# Refining a nanobody against a PemK/MazF family toxin

The target is a PemK/MazF family toxin of a type II toxin-antitoxin system, from the Terrabacteria group; the sequence shown may be one domain of it.

Target sequence: MKPSDIVLIRFPQADLKSGKLRPALIIAISPSRHRDLLLALISSRLHQATLGFDKIINTSDSDYITTGLKVASLIRLGRLTSVESSVINARLANISPERLIRIKNLLINWLRK

Starting nanobody, the first running best: QVQLQESGGGLVQAGGSLRLSCAASGSTENVNLYGWYRQAPGKQRELLASINKGGSTSYADSVKDRFTISRDNAKNTVYLQINSLKPEDTAVYYCNSVFLLPDGDVDEYWGQGTQVTVSS

Structures and changes in binding here are all computed, and none has been measured. Residues are numbered sequentially along each chain.

## Step 1: Leu33, Gly104 and Glu108

Imagine a version of this binder that differs from the running best only by arginine in place of Leu33 (CDR1), valine in place of Gly104 and arginine in place of Glu108 (both CDR3). How would its affinity for the target compare?

Result: Lower predicted affinity than the reference, so the running best stays. Neither model places these residues reliably against the target, so the contacts cannot explain the loss. The three changes come together, and the blame cannot be divided among them.

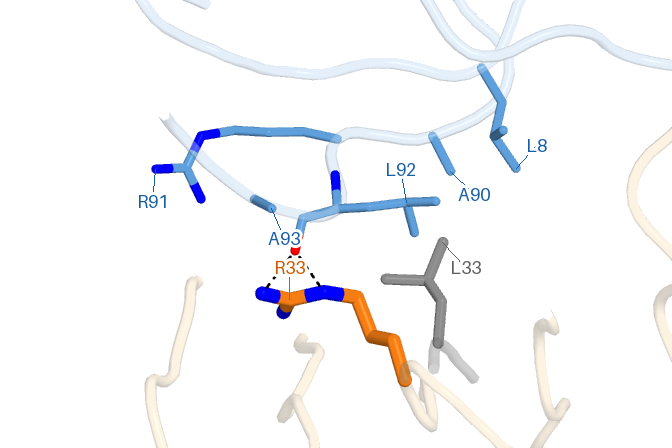
Close-up of arginine in place of Leu33 in the binder, with the old side chain gray, the new one orange, and target residues Leu8, Ala90, Arg91, Leu92 and Ala93 blue. Each close-up shows one of several predicted models, with close polar atoms joined by dashes; the description keeps to bonds found in a majority of the models.

## Step 2: Leu33 and Thr57

With tryptophan in place of Leu33 (CDR1) and glutamine in place of Thr57 (CDR2), is binding to the target tightened or loosened?

Result: Loosened, by the model's prediction, and the running best is kept. Tryptophan is large and aromatic, while glutamine is longer and more polar than threonine. With no dependable placement before or after, there is no telling which change matters.

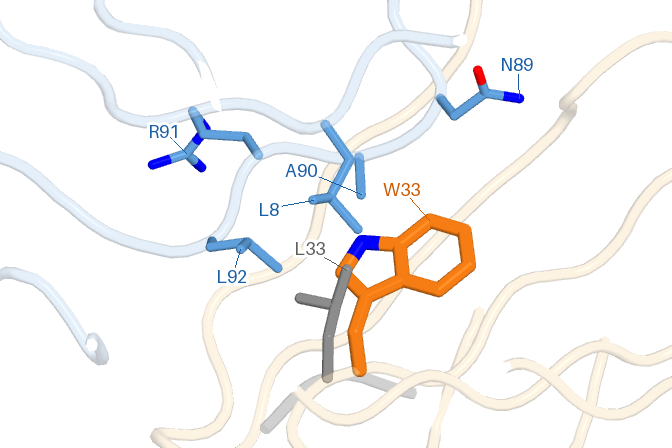
Close-up of tryptophan in place of Leu33 in the binder, with target residues Leu8, Asn89, Ala90, Arg91 and Leu92.

## Step 3: Leu33 and Ser56

Is aspartate in place of Leu33 (CDR1), together with glutamine in place of Ser56 (CDR2), a neutral change as far as binding goes?

Result: No, it is predicted to be detrimental, and the running best stands. Aspartate swaps a greasy side chain for a charged one, but the interface is still not modelled with confidence. The cause stays open, and the two changes are not separated.

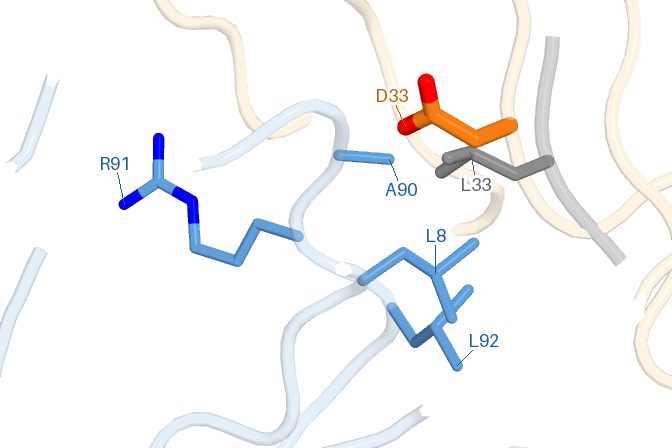
Close-up of aspartate in place of Leu33 in the binder, with target residues Leu8, Ala90, Arg91 and Leu92.

## Step 4: Gly104

What is the net effect on binding when the running best is altered to put alanine in place of Gly104, in CDR3?

Result: No net effect is predicted, and the running best is unchanged. This change stands alone, so it does isolate the position: one added methyl group makes no clear difference. The uncertain models offer no contacts to say why.

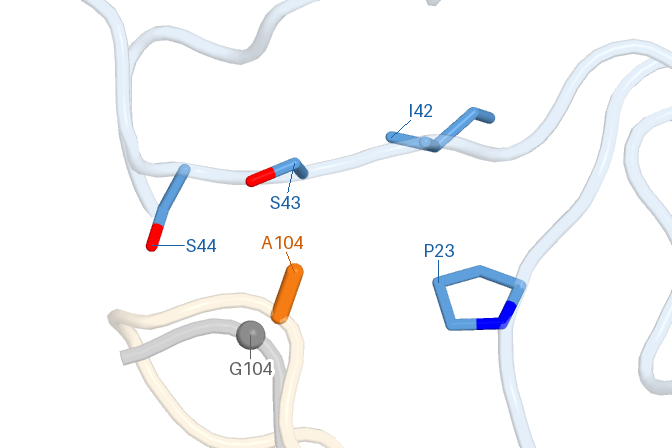
Close-up of alanine in place of Gly104 in the binder, with target residues Pro23, Ile42, Ser43 and Ser44.

## Step 5: Thr57, Asp103 and Asp105

Imagine a version of this binder that differs from the running best only by valine in place of Thr57 (CDR2), glutamine in place of Asp103 and asparagine in place of Asp105 (both CDR3). How would its affinity compare?

Result: Comparable predicted affinity, roughly unchanged, so nothing is carried forward. Two negative charges disappear from CDR3 without a clear net cost. Individual effects could still cancel, and no reliable contacts exist to check.

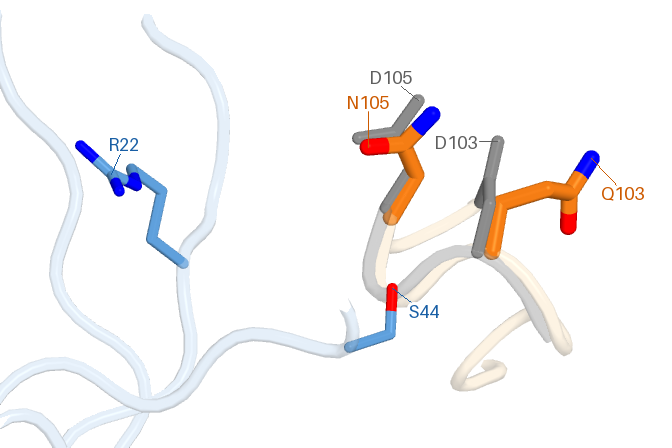
Close-up of glutamine in place of Asp103 and asparagine in place of Asp105 in the binder, with target residues Arg22 and Ser44.

## Step 6: Asn32 and Val106

With aspartate in place of Asn32 (CDR1) and threonine in place of Val106 (CDR3), is binding to the target tightened or loosened?

Result: Tightened, and by a large predicted margin; this variant becomes the running best. Neither position had a dependable contact before. Now the binder's Asp32 forms a salt bridge with the target's Lys70, while the side chain of Thr106 hydrogen-bonds to the backbone of the target's Leu21 and rests against that residue. A likely reason is that each new side chain offers what its partner can use: a negative charge for lysine, a hydroxyl for the backbone. The two arrive together, so neither can claim the gain.

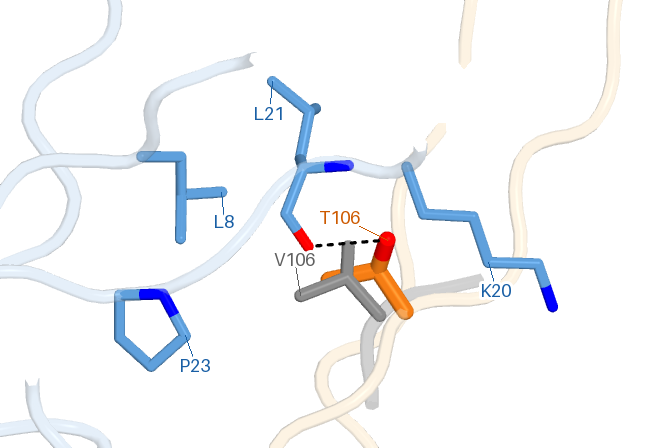
Close-up of threonine in place of Val106 in the binder, with target residues Leu8, Lys20, Leu21 and Pro23.

## Step 7: Asn52, Ser58 and Leu100

Is glycine in place of Asn52 and of Ser58 (both CDR2), with phenylalanine in place of Leu100 (CDR3), a neutral change as far as binding goes?

Result: No, it is predicted to be strongly detrimental, and the running best stays. In that design, the side chain of Asn52 hydrogen-bonds to the backbone of the target's Leu92, and Leu100 nestles against the target's Pro23, Leu69 and Lys70. Ser58 has only light contact with the target's Met1, Asn89 and Arg91. The variant has no trustworthy placement to compare. Glycine cannot supply Asn52's side-chain hydrogen bond, which may be part of the loss, but the changes are not separated.

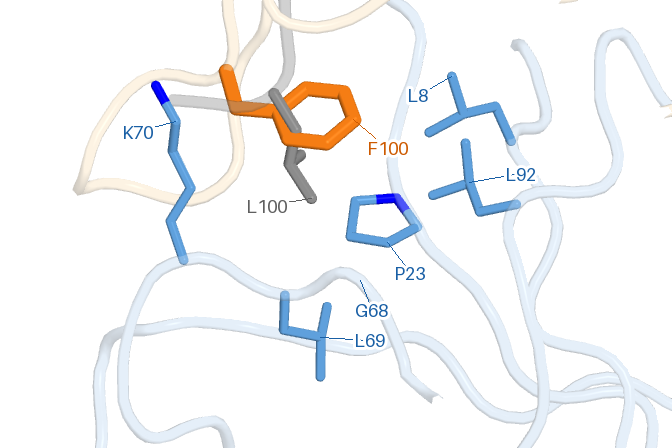
Close-up of phenylalanine in place of Leu100 in the binder, with target residues Leu8, Pro23, Gly68, Leu69, Lys70 and Leu92.

## Step 8: Ser56

What is the net effect on binding when the running best is altered to put glycine in place of Ser56, in CDR2?

Result: No net effect is predicted, and the running best is retained. Ser56 hydrogen-bonds to the target's Arg91; Gly56 only grazes it. Since this is the sole change, that hydrogen bond appears to contribute little overall.

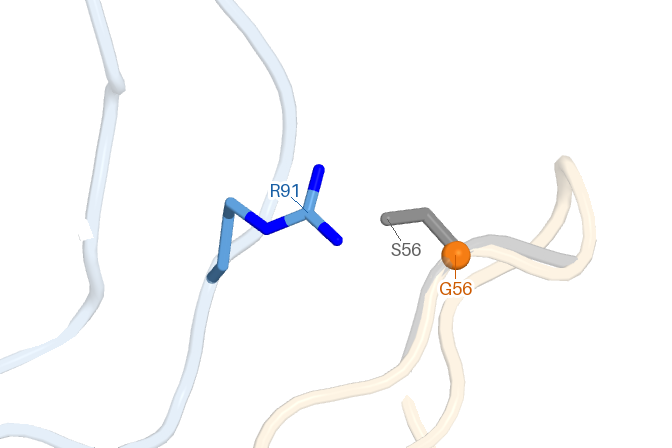
Close-up of glycine in place of Ser56 in the binder, with target residue Arg91.

## Step 9: Asp32, Tyr59 and Val98

Imagine a version of this binder that differs from the running best only by asparagine in place of Asp32 (CDR1), arginine in place of Tyr59 (CDR2) and tryptophan in place of Val98 (CDR3). How would its affinity compare?

Result: Lower predicted affinity than the reference, so the running best holds. Trp98 touches more of the target than Val98 did, reaching Leu8, Pro23 and Leu92 as well as Leu21. Yet the binder's Leu100 loses its contacts with the target's Leu69 and Lys70, and the salt bridge from Asp32 to Lys70 is gone. Asn32 has no charge to replace it, which plausibly contributes. Tyr59 made only slight contact with the target's Asn89, and Arg59 makes none that lasts.

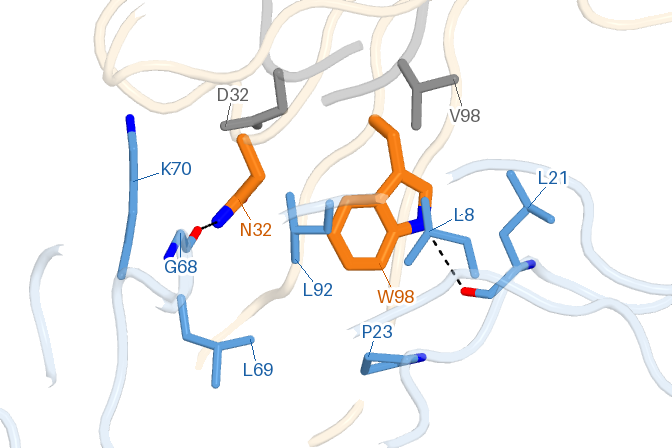
Close-up of tryptophan in place of Val98 and asparagine in place of Asp32 in the binder, with target residues Leu8, Leu21, Pro23, Gly68, Leu69, Lys70 and Leu92.

## Step 10: Ser50, Tyr59 and Asp105

With arginine in place of Ser50, lysine in place of Tyr59 (both CDR2) and asparagine in place of Asp105 (CDR3), is binding to the target tightened or loosened?

Result: Seemingly neither, by prediction, and the running best is unchanged. Arg50 hydrogen-bonds to the target's Asn89 and lies along Asn89 and Ala90, but it also sits near the like-charged Arg10 of the target. Meanwhile Asp105 gives up salt bridges with the target's Lys20 and Arg22, and the binder's Asn52 loses its hydrogen bond to the backbone of Leu92. Gains and losses may offset each other.

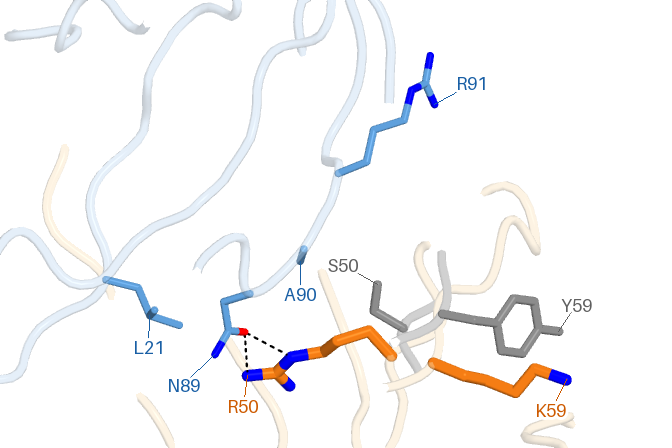
Close-up of arginine in place of Ser50 and lysine in place of Tyr59 in the binder, with target residues Leu21, Asn89, Ala90 and Arg91.

## Step 11: Gly104

Is leucine in place of Gly104, in CDR3, a neutral change as far as binding goes?

Result: No, it is predicted to be beneficial, and the variant becomes the running best. Gly104 only brushed the target's Arg22, Pro23 and Ser44. Leu104 settles against Pro23, Ile42, Ser43, Ser44, Leu69 and Val71. A bulky nonpolar side chain probably suits this largely nonpolar patch, and here the gain belongs to one change.

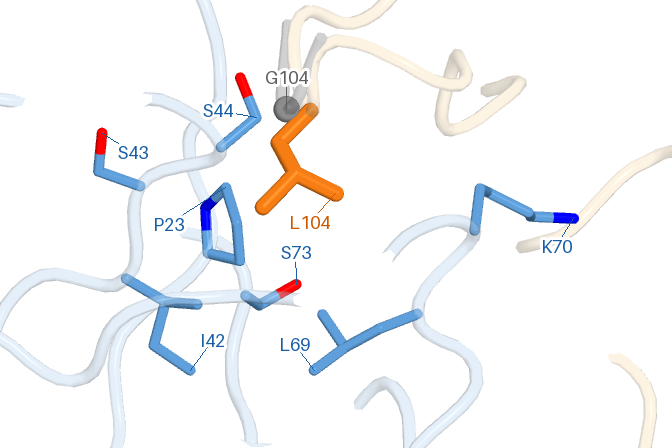
Close-up of leucine in place of Gly104 in the binder, with target residues Pro23, Ile42, Ser43, Ser44, Leu69, Lys70 and Ser73.

## Step 12: Ser58

What is the net effect on binding when the running best is altered to put asparagine in place of Ser58, in CDR2?

Result: No net effect is predicted, so the running best stays. Asn58 turns slight contacts into firmer ones, lying against the target's Met1 and hydrogen-bonding to the backbone of Asn89. The contacts do not explain why this brings no gain.

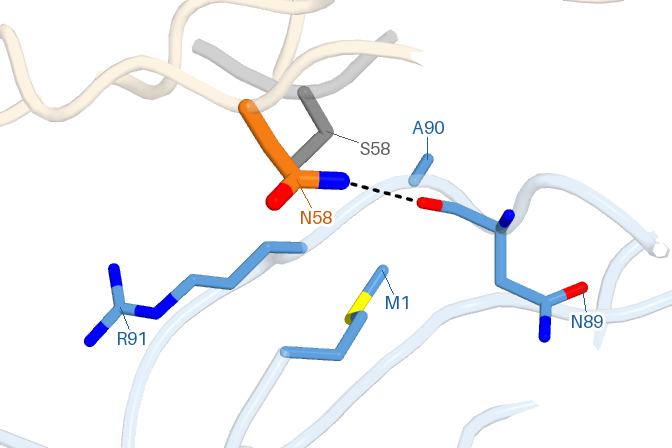
Close-up of asparagine in place of Ser58 in the binder, with target residues Met1, Asn89, Ala90 and Arg91.

## Step 13: Asn52, Ser56 and Asp103

Imagine a version of this binder that differs from the running best only by leucine in place of Asn52, glutamate in place of Ser56 (both CDR2) and threonine in place of Asp103 (CDR3). How would its affinity compare?

Result: Much lower predicted affinity than the reference; the running best is kept. Glu56 gains a salt bridge with the target's Arg91, and residue 103 keeps its backbone hydrogen bond to the target's Ser44. Leu52, however, touches the target's Leu92 without the hydrogen bond Asn52 made, since its side chain is nonpolar. The binder's Tyr37 also loses its hydrogen bond to Arg10, and Leu100 its contact with Pro23. The group fails together, with no single culprit shown.

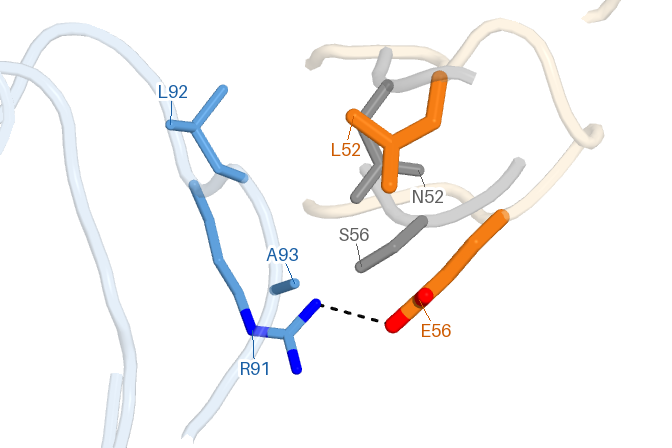
Close-up of leucine in place of Asn52 and glutamate in place of Ser56 in the binder, with target residues Arg91, Leu92 and Ala93.

## Step 14: Asp32, Asp105 and Thr106

With asparagine in place of Asp32 (CDR1) and serine in place of both Asp105 and Thr106 (CDR3), is binding to the target tightened or loosened?

Result: Loosened, by prediction, and the running best remains. Two salt bridges vanish: Asp32 with the target's Lys70, and Asp105 with its Lys20. Ser106 still hydrogen-bonds to the target's Leu21 and touches it, though the backbone hydrogen bond to Lys20 is lost. Removing negative charge opposite two lysines may weaken the fit, but the shares are unknown.

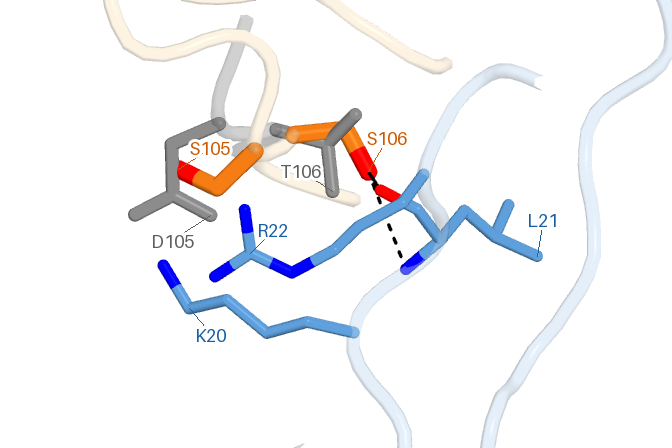
Close-up of serine in place of Thr106 and of Asp105 in the binder, with target residues Lys20, Leu21 and Arg22.

## Step 15: Asp32, Pro102 and Leu104

Is proline in place of Asp32 (CDR1), with threonine in place of Pro102 and isoleucine in place of Leu104 (both CDR3), a neutral change as far as binding goes?

Result: No, it is predicted to be strongly detrimental, and the running best stands. The variant cannot be placed with confidence, so its contacts are unknown. At stake were Asp32's salt bridge with the target's Lys70 and Leu104's broad nonpolar contact; Pro102 was only lightly involved. Proline carries no charge for Lys70, a possible part of the loss.

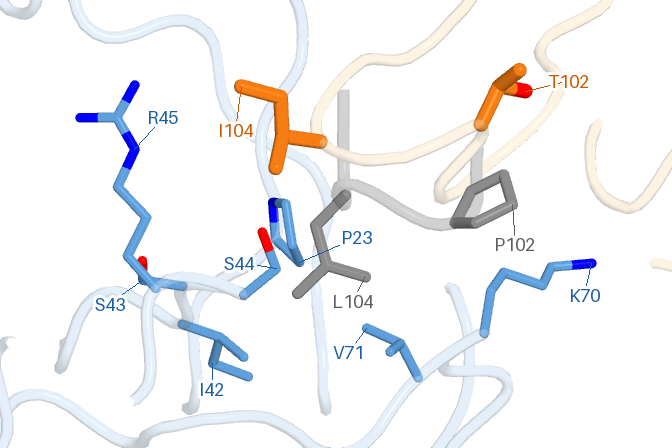
Close-up of isoleucine in place of Leu104 and threonine in place of Pro102 in the binder, laid onto the earlier design's pose, with target residues Pro23, Ile42, Ser43, Ser44, Arg45, Lys70 and Val71.

## Step 16: Ser50, Pro102 and Asp105

What is the net effect on binding when the running best is altered to put arginine in place of Ser50 (CDR2), glutamate in place of Pro102 and serine in place of Asp105 (both CDR3)?

Result: A net gain in predicted binding, and the variant becomes the running best. Ser50 hydrogen-bonded to the backbone of the target's Asn89; the longer Arg50 hydrogen-bonds to Asn89 and also covers Ala90, which may help. The binder's Leu33 now reaches the target's Leu8, and Tyr37 trades Arg10 for Asn89. Glu102 touches the target as lightly as Pro102 did, and Ser105 gives up the salt bridge with Lys20. The gain belongs to the set.

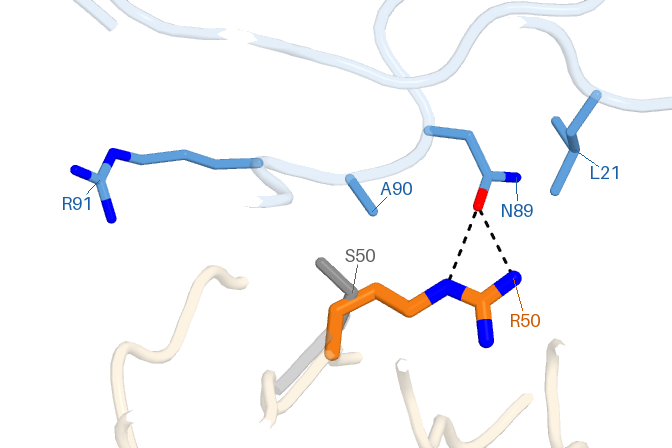
Close-up of arginine in place of Ser50 in the binder, with target residues Leu21, Asn89, Ala90 and Arg91.

## The overall best

The design from step 16 is the overall best, with predicted binding far better than the start and a confidently modelled interface.

Final nanobody: QVQLQESGGGLVQAGGSLRLSCAASGSTENVDLYGWYRQAPGKQRELLARINKGGSTSYADSVKDRFTISRDNAKNTVYLQINSLKPEDTAVYYCNSVFLLEDLSTDEYWGQGTQVTVSS

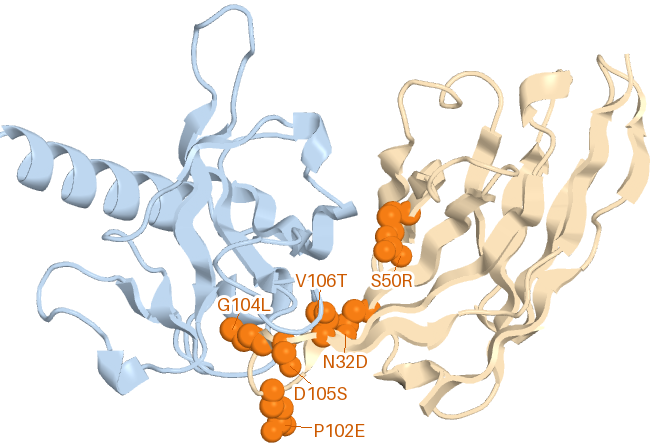
The whole final complex, with the target pale blue, the binder pale orange, and the side chains that differ from the start shown as orange spheres.

## What this target wants from a binder

The predictions favor a nonpolar CDR3 centered on Leu104 and Leu100, set against the target's Pro23, Ile42, Leu69 and Val71. At 104, leucine is the one clear single-change gain; alanine is too small to matter, and valine and isoleucine appear only in losing groups. Leu33, facing the target's Leu8 and Ala90, is also best left nonpolar and moderate in size: arginine, aspartate and tryptophan all lose there, though always in company.

Around that core, the predictions favor negative charge facing the target's basic residues. Asp32 pairs with Lys70, and every variant that removes it loses, again alongside other changes. In the final model, Asp107 pairs with Lys20 and Glu108 with Arg10. Asp105 seems dispensable, since its loss appears in neutral, losing and winning groups.

Polar side chains suit the exposed backbone: Thr106 at Leu21, and Asn52 at Arg91 and Leu92. Replacing Asn52 with glycine or leucine accompanies large losses. Arg50 can serve Asn89, but its benefit depends on context or on its companions. Positions 56 and 58 tolerate the single changes tried and offer little leverage. Above all, the predictions advise against trading away Asp32, Asn52 or Leu104 for extra contacts elsewhere.